Mutating a minibinder against a Lactuca virosa Myb/SANT-like protein

The target is a Myb/SANT-like domain-containing protein from Lactuca virosa.

Target sequence: MDSNTERRLPLWDTPTHMVFVELCLNEARLGNKPGSHFNKAGYDNLINNMKEQTGKTLNHKQIKIDWESMKRDWRLFDRLMRLESGIGWDPVNKSIVASSEWWDEKIKVDKDYDKFRGKNLEMYQTHYVALFRDYVTVGDIS

Starting minibinder: DRGLDKMIESIQEMIQALKAAIRRYLNRADRVQRYLDRHADDGGSSAVERAGAELDALEDILEFLLFLLDQADDALDAAEAAQQ

A model of the two together, with the target as the first chain:
């Protein structure tokens, strides 16, 4: 009866998804994501740790599906932050500050932009940056 | 450039179509998964076996559609960069 989740296969809810994101970052830090995809050890660890921490039994396909969805979410966030004028950033709430008209315009282009509206976006600035900016290392400060 | 604008519009339309298809398959996969969860003790029935095969096929379709969406997003990024 929970109708507010759209990408629940293989993950069910927002807290479960946040566990997955944390585990993905841990695997990347361990060197198990050499490019844009996890290696075998990374996938195996993700499967095992998701079962241990959430009780969900997942397979490689289900992990990859959620990973690709995260990759798209990152692209949309990164596009907003790089290409937009007329927006600000609220450092306390970790959210984008923009007018209703600005949001309405973006949502007409792609409805998925609505997921950022009024939301805490800290995970995108931390975990997603580390996962998806493929040239980014701990030394890229500029 | 009118050609680049038309290309961007075509890619955006493709992205929307892919997203709609992905949403439909995710919803269908979710329903099949819920059926399998309710019938976890009925292993060996032909209905449960067919549902398992359907879920596997839906996951393959979703993986492919997400790959296509990633390719379309790459193409959109490249086209927008060319407009500079």
């Amino acid at each position: 009866m929970d109708s507010n989740t759209e990408r629940r296969l293989p993950l069910w809810d927002t807290p479960t998804h946040m566990v997955f994101v944390e585990l993905c970052l841990n695997e990347a830090r361990l060197g198990n994501k050499p490019g844009s995809h996890f290696n075998k050890a990374g996938y195996d660890n993700l499967i095992n740790n998701m079962k241990e921490q959430t009780g969900k039994t997942l397979n490689h396909k289900q992990i990859k599906i959620d990973w690709e969805s995260m990759k798209r979410d990152w692209r949309l966030f990164d596009r907003l932050m790089r290409l937009e004028s007329g927006i600000g950033w609220d450092p306390v709430n970790k959210s984008i500050v923009a007018s209703s008209e600005w949001w309405d315009e973006k949502i007409k282009v792609d409805k998925d932009y609505d997921k950022f509206r009024g939301k805490n976006l800290e995970m995108y600035q931390t975990h997603y940056v580390a996962l998806f900016r493929d040239y980014v290392t701990v030394g890229d400060i500029s | 450039d009118r050609g680049l604008d038309k290309m961007i519009e075509s890619i955006q339309e493709m992205i929307q179509a892919l997203k709609a298809a992905i949403r439909r398959y995710l919803n269908r996969a979710d329903r099949v998964q819920r059926y399998l969860d309710r019938h976890a003790d009925d292993g060996g029935s032909s209905a449960v076996e067919r549902a398992g095969a359907e879920l596997d096929a839906l996951e393959d379709i979703l993986e492919f559609l997400l790959f296509l969406l990633d390719q379309a997003d790459d193409a959109l990024d490249a086209a927008e960069a060319a407009q500079q």

All structures and binding effects here are computed, not measured.

The first variant changes binder L to Y at position 26, L to M at 69, D to S at 70 and D to T at 74. The leucines rest on target L9 and R72 respectively; both aspartates pair with target R75, and D70 also with K71. The predicted direction for binding is downward, and the starting design remains the baseline. No reliable pose emerges, perhaps because two acids are removed from a basic patch at once.

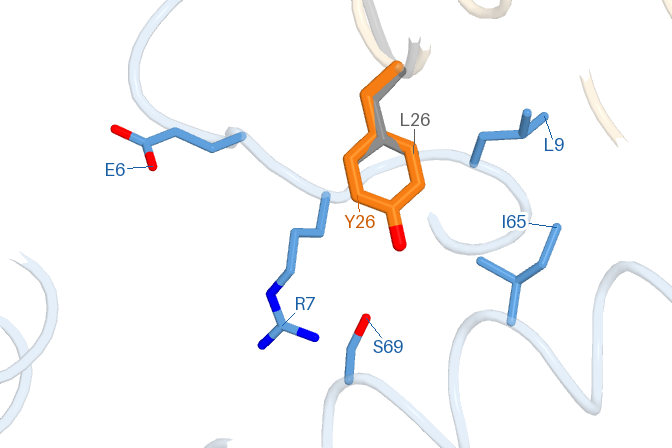
L to Y at position 26, overlaid on the earlier pose, with the old side chain gray, the new orange, and target residues including L9 and I65 blue. Throughout, dashed lines are the polar contacts of just the one model drawn; the text counts only contacts that most of the models share.

Next come R to A at position 23, L to Q at 62 and D to H at 77. The originals respectively pair with target E6, touch I65, and bridge to R75 and R79. The binder is predicted to hold on more loosely than the baseline does. It cannot be placed with confidence, though lost salt bridges and a lost nonpolar contact are plausible causes.

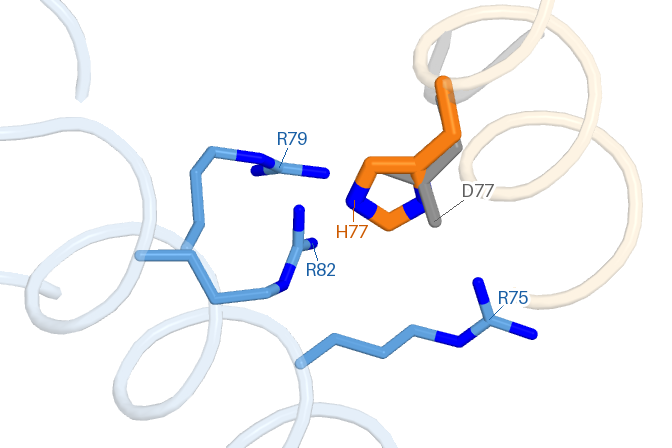
D to H at position 77, overlaid on the earlier pose near target R75, R79 and R82.

E to L at position 80 replaces a glutamate that only grazes target R79 and L83. The binder shows a predicted gain in affinity, and the mutation is kept. The leucine settles against target L83, probably giving that hydrophobic side chain a better partner than a carboxylate.

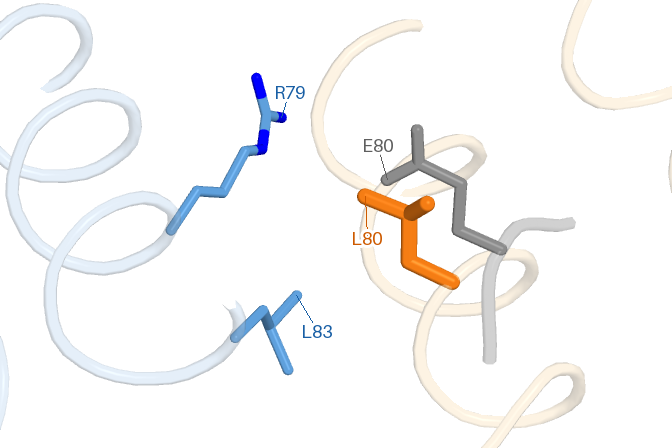
E to L at position 80, with target R79 and L83.

K to R at position 19 comes with D to T at 74. The lysine pairs with target D110 and D112, close to R72, and the aspartate with target R75. Together the mutations render the binder more potent in the prediction, and both join the baseline. Binder R19 keeps both salt bridges and lies against target K111 and D112, while T74 hydrogen-bonds to target R75 and binder Q12 gains contact with target V109. The added packing may explain the gain, but neither mutation is isolated.

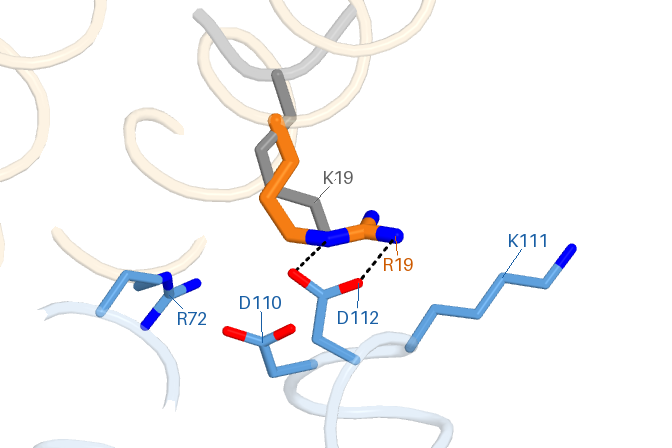
K to R at position 19, with target R72, D110, K111 and D112.

L to P at position 26 and L to V at 66 replace one leucine touching target P10 and another touching I65 and E68. The bottom line is much poorer predicted binding, without a dependable pose. Proline probably disrupts the first helix, and valine has less reach than leucine.

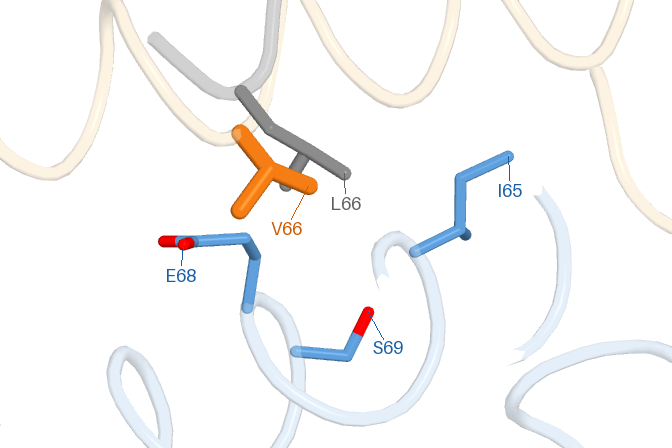
L to V at position 66, overlaid on the earlier pose near target I65, E68 and S69.

The next variant has R to M at position 23, E to K at 59 and L to R at 76. In the baseline, R23 touches target L11, E59 lies across target K61, Q62 and I65 and hydrogen-bonds to Q62, and L76 meets target R79. Computed binding goes down sharply. The complex is unresolved, but new positive charges beside target K61 and R79 would likely be repelled.

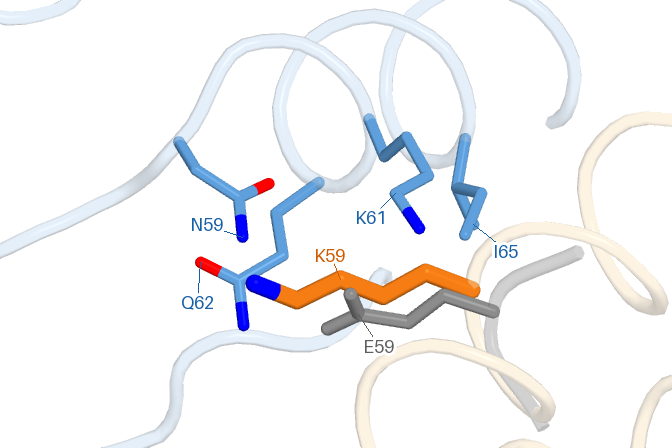
E to K at position 59, overlaid on the earlier pose near target K61, Q62 and I65.

Q to M at position 33 and D to K at 70 replace a hydrogen-bond partner of target Q62 and an acid paired with target R75, near E68. The predicted direction is steeply downward, with no trustworthy placement. Presumably methionine cannot stand in for the amide, and lysine turns attraction to R75 into repulsion.

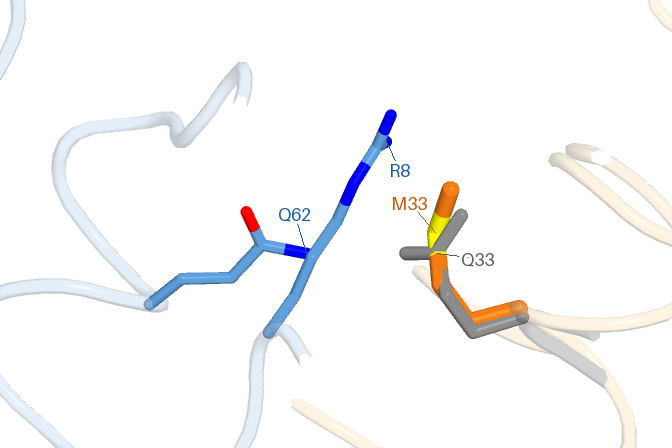
Q to M at position 33, overlaid on the earlier pose near target R8 and Q62.

Now take E to R at position 59, E to K at 63 and L to N at 69. Both glutamates contact target K61 and I65, and the leucine leans on target R72. This binder is expected to hold on far more loosely than the baseline. There is no reliable pose to inspect, but two charge reversals beside target K61 are the likely trouble.

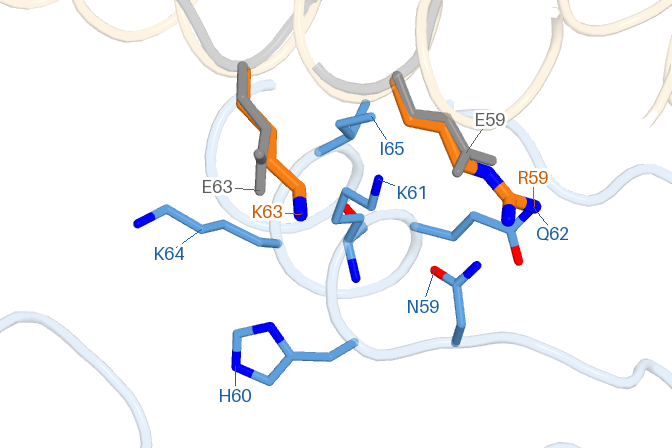
E to R at position 59 and E to K at 63, overlaid on the earlier pose near target K61, Q62, K64 and I65.

Q to R at position 71 alters a residue with no consistent target contact. The binder shows a predicted loss in affinity. The arginine comes near target R75, and binder D56 loses its salt bridge to target K61, although binder E63 gains one to target K64. Repulsion apparently matters even at the edge of the interface.

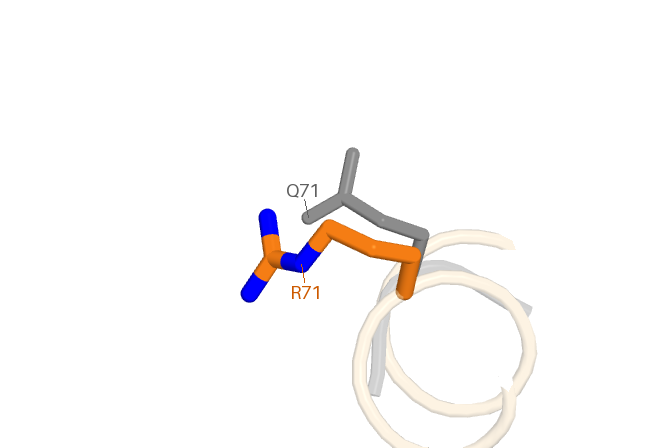
Q to R at position 71, with no target residue close enough to draw.

Another variant combines Q to F at position 33, D to L at 37, L to M at 55 and L to A at 76. Q33 hydrogen-bonds to target Q62, which L55 just brushes; D37 has no regular partner, and L76 rests on target R79. The set renders the binder far less potent in the model, and its pose is uncertain. Losing the hydrogen bond and shortening residue 76 could both contribute.

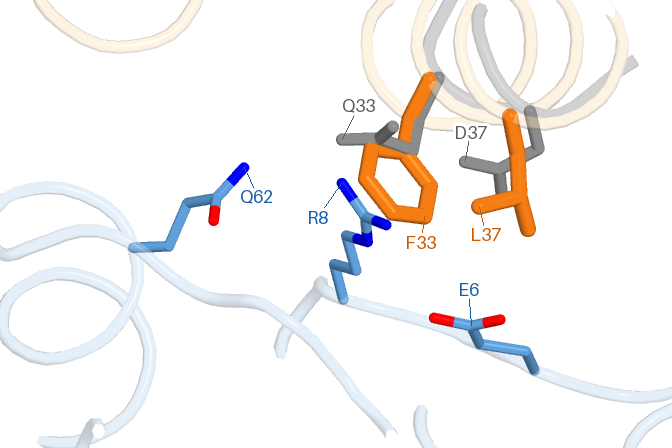
Q to F at position 33 and D to L at 37, overlaid on the earlier pose near target E6, R8 and Q62.

R to K at position 19, L to Q at 69 and D to R at 77 change the residues that respectively bridge to target D110 and D112, cover R72, and pair with R79. The bottom line is far poorer predicted binding, with no convincing complex. I suspect the arginine facing target R79, though the other mutations may share the blame.

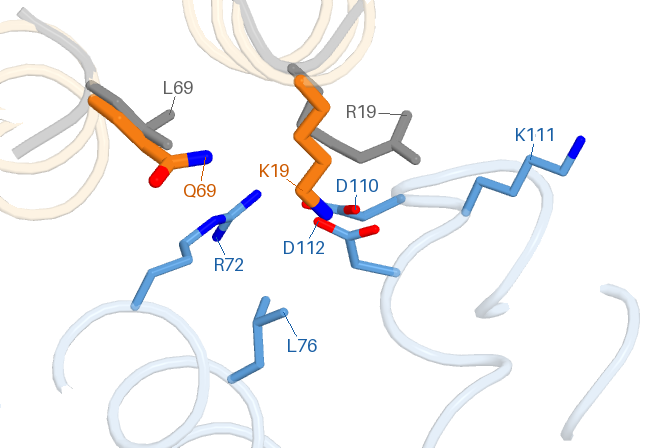
R to K at position 19 and L to Q at 69, overlaid on the earlier pose near target R72, D110 and D112.

L to W at position 26 comes with D to Y at 73. The leucine touches target P10, while the aspartate bridges target R72 and R79 and lies against R75. Predicted binding goes down heavily, and no pose is credible. Tyrosine cannot supply the charge those arginines probably need, and tryptophan may be too bulky.

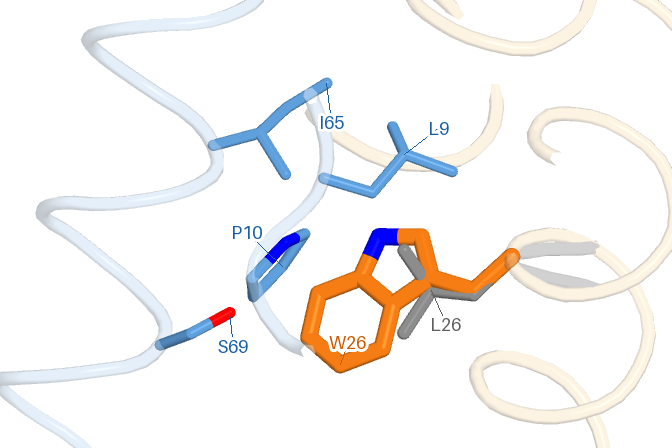
L to W at position 26, overlaid on the earlier pose near target L9, P10, I65 and S69.

Next are Q to K at position 16, S to A at 45, L to F at 66 and L to M at 69. Q16 touches target V109 and D110, hydrogen-bonding to the V109 backbone, and S45 sits in a loop without a steady partner. L66 meets target I65 and E68, and L69 target R72. The predicted direction is upward, and all four are carried forward. F66 extends its contacts to target S69 and M69 stays on target R72, while K16 only skims the target and A45 remains free. Broader packing by the ring may outweigh the losses, which include binder R19's salt bridge to target D112 and binder D56's backbone hydrogen bond with target K61, but the credit cannot be divided.

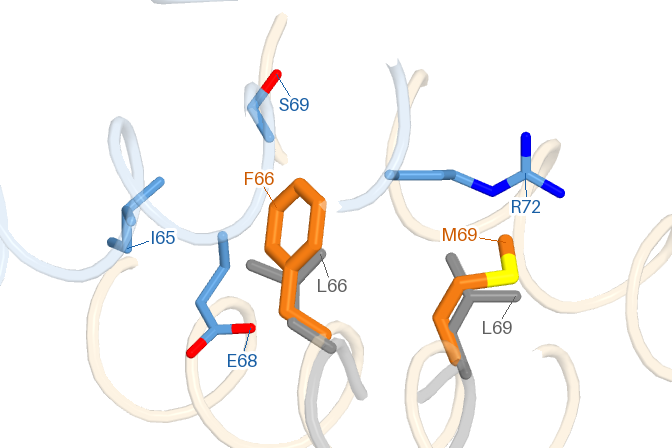
L to F at position 66 and L to M at 69, with target I65, E68, S69 and R72.

Then come D to F at position 56, E to D at 59, E to I at 63 and D to Y at 70. The aspartates pair with target K61 and R75 respectively, and both glutamates lie on target K61 and I65. The modelled binder holds on more loosely than the baseline. It also docks differently: F56 meets target H37, D59 pairs with target K71 and R75, I63 lies around target S36 and F132, and Y70 meets target R133. Removing three acids probably undermines the original placement.

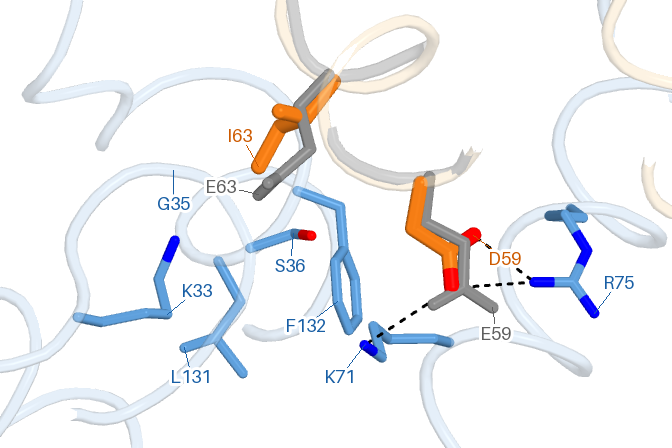
E to D at position 59 and E to I at 63, with the old binder overlaid on the new pose near target G35, S36, K71, R75 and F132.

E to N at position 59, alone, replaces the glutamate that touches target K61 and I65 and hydrogen-bonds to Q62. The prediction is parity in affinity with the baseline, which stays. Asparagine keeps the first two contacts but loses Q62, and binder D70 gains a backbone hydrogen bond with target R75. The charge at 59 seems dispensable.

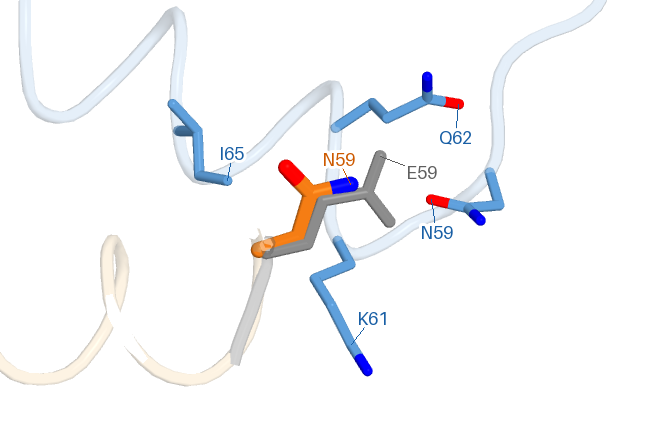
E to N at binder position 59, with target N59, K61, Q62 and I65.

Q to E at position 12 and R to D at 23 alter a glutamine grazing target V109 and an arginine near the like-charged target K111. They render the binder neither more nor less potent in the prediction, and are not kept. E12 rests on target V109, and D23 hardly reaches K111. Neither acid forms a salt bridge, which may be why so little changes.

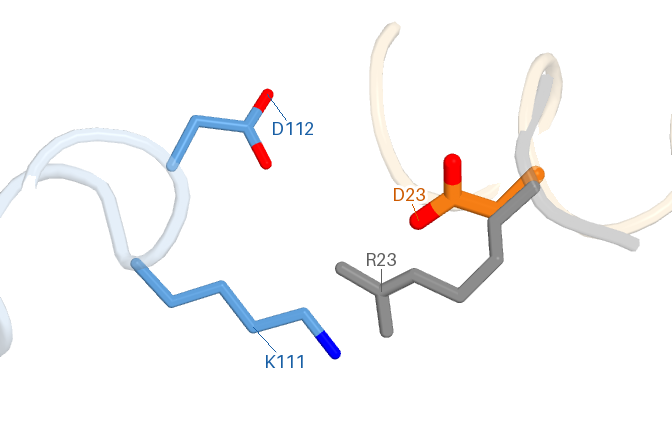
R to D at position 23, with target K111 and D112.

E to N at position 59 returns with E to I at 63 and A to R at 78. Both glutamates contact target K61 and I65, E59 also bonds to target Q62, and the alanine has no steady partner. The bottom line is improved predicted binding, making this the baseline. I63 lies across target K61, K64 and I65, N59 keeps target K61 and I65, and R78 stays free. Binder D73 gains a backbone hydrogen bond with target R75, while binder F66 leaves target I65. Since the mutation at 59 was neutral alone, isoleucine against I65 and the lysine stems is the likeliest cause, though R78 cannot be excluded. Its earlier appearance in a losing variant came without the acids at 56 and 70.

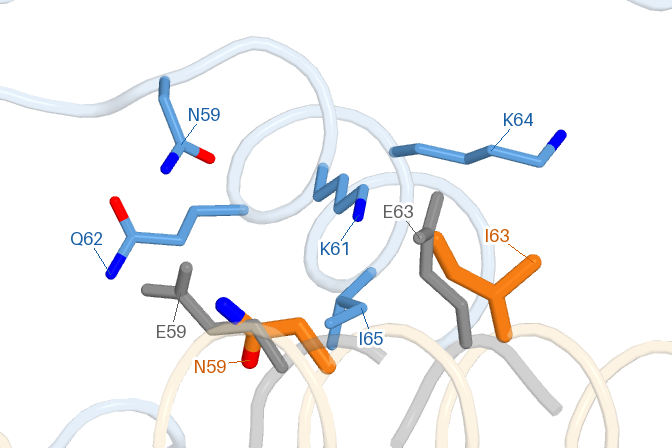
E to N at position 59 and E to I at 63, with target K61, Q62, K64 and I65.

The next variant carries I to W at position 63, T to E at 74, L to Y at 76 and L to M at 80. I63 spans target K61, K64 and I65, T74 hydrogen-bonds to target R75, and both leucines touch target R79, with L80 also on L83. Predicted binding goes down a long way. The pose shifts: W63 retains only target K64, E74 scarcely reaches target R75, and M80 loses steady contact, although Y76 stays on target R79. The larger side chains may lever the helix out of position.

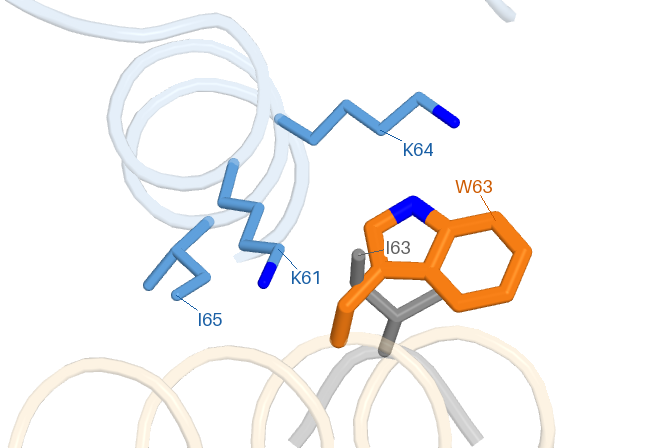
I to W at position 63, with target K61, K64 and I65.

N to A at position 59, I to D at 63 and L to V at 76 change two residues on target K61 and I65, with I63 also on K64, and one on target R79. The predicted direction is sharply downward. D63 forms a salt bridge to target K64, A59 keeps target K61, V76 keeps target R79, and binder L26 picks up target P10. Neither 59 nor 63 now touches target I65, suggesting that a new ion pair cannot replace that packing.

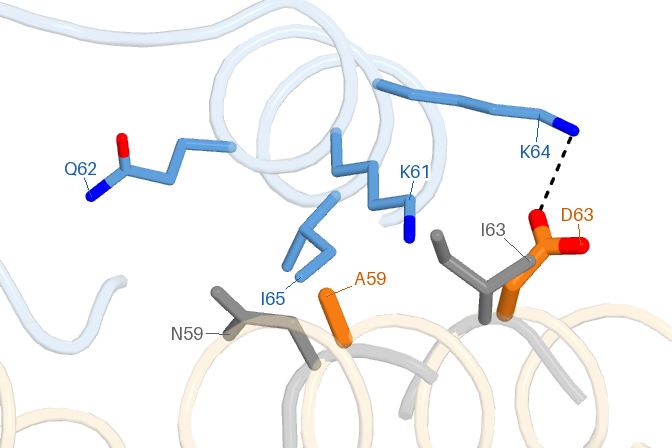
I to D at position 63 and N to A at 59, with target K61, Q62, K64 and I65.

The best design, predicted to bind far better than the start, carries the new residues K16, R19, A45, N59, I63, F66, M69, T74, R78 and L80.

Its sequence: DRGLDKMIESIQEMIKALRAAIRRYLNRADRVQRYLDRHADDGGASAVERAGAELDALNDILIFLFFLMDQADTALDRALAAQQ

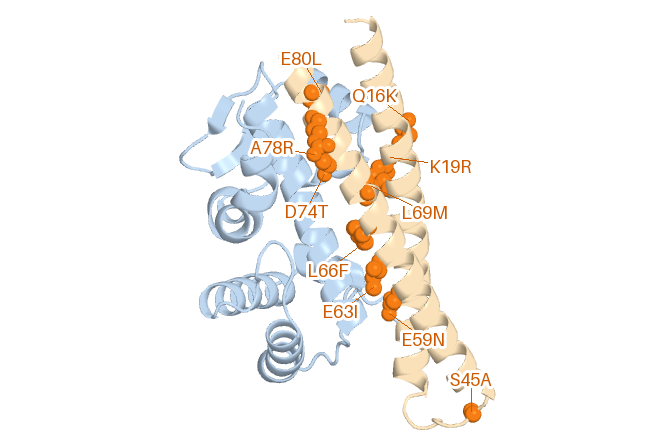
The whole final complex, with the target pale blue, the binder pale orange and side chains that differ from the start as orange spheres.

The predictions favor a second helix that offers acids to the target's basic surface: binder D56 and D60 for target K61, and binder D70, D73 and D77 for the cluster of target R72, R75 and R79. Between these they favor nonpolar side chains, with L62 and I63 on target I65, F66 on target E68 and S69, M69 on target R72, and L76 and L80 around target R79 and L83. Neutral polar residues suffice at 59 and 74. On the first helix, the favored design uses R19 to pair with target D110, Q33 to hydrogen-bond to target Q62, and Q12 and L26 to touch target V109 and L9.

The computed losses, mostly from combined mutations, argue against positive charge at binder positions 59, 63, 70, 71, 76 and 77, proline or large aromatics at 26, tryptophan or aspartate at 63, and stripping several salt-bridging acids at once.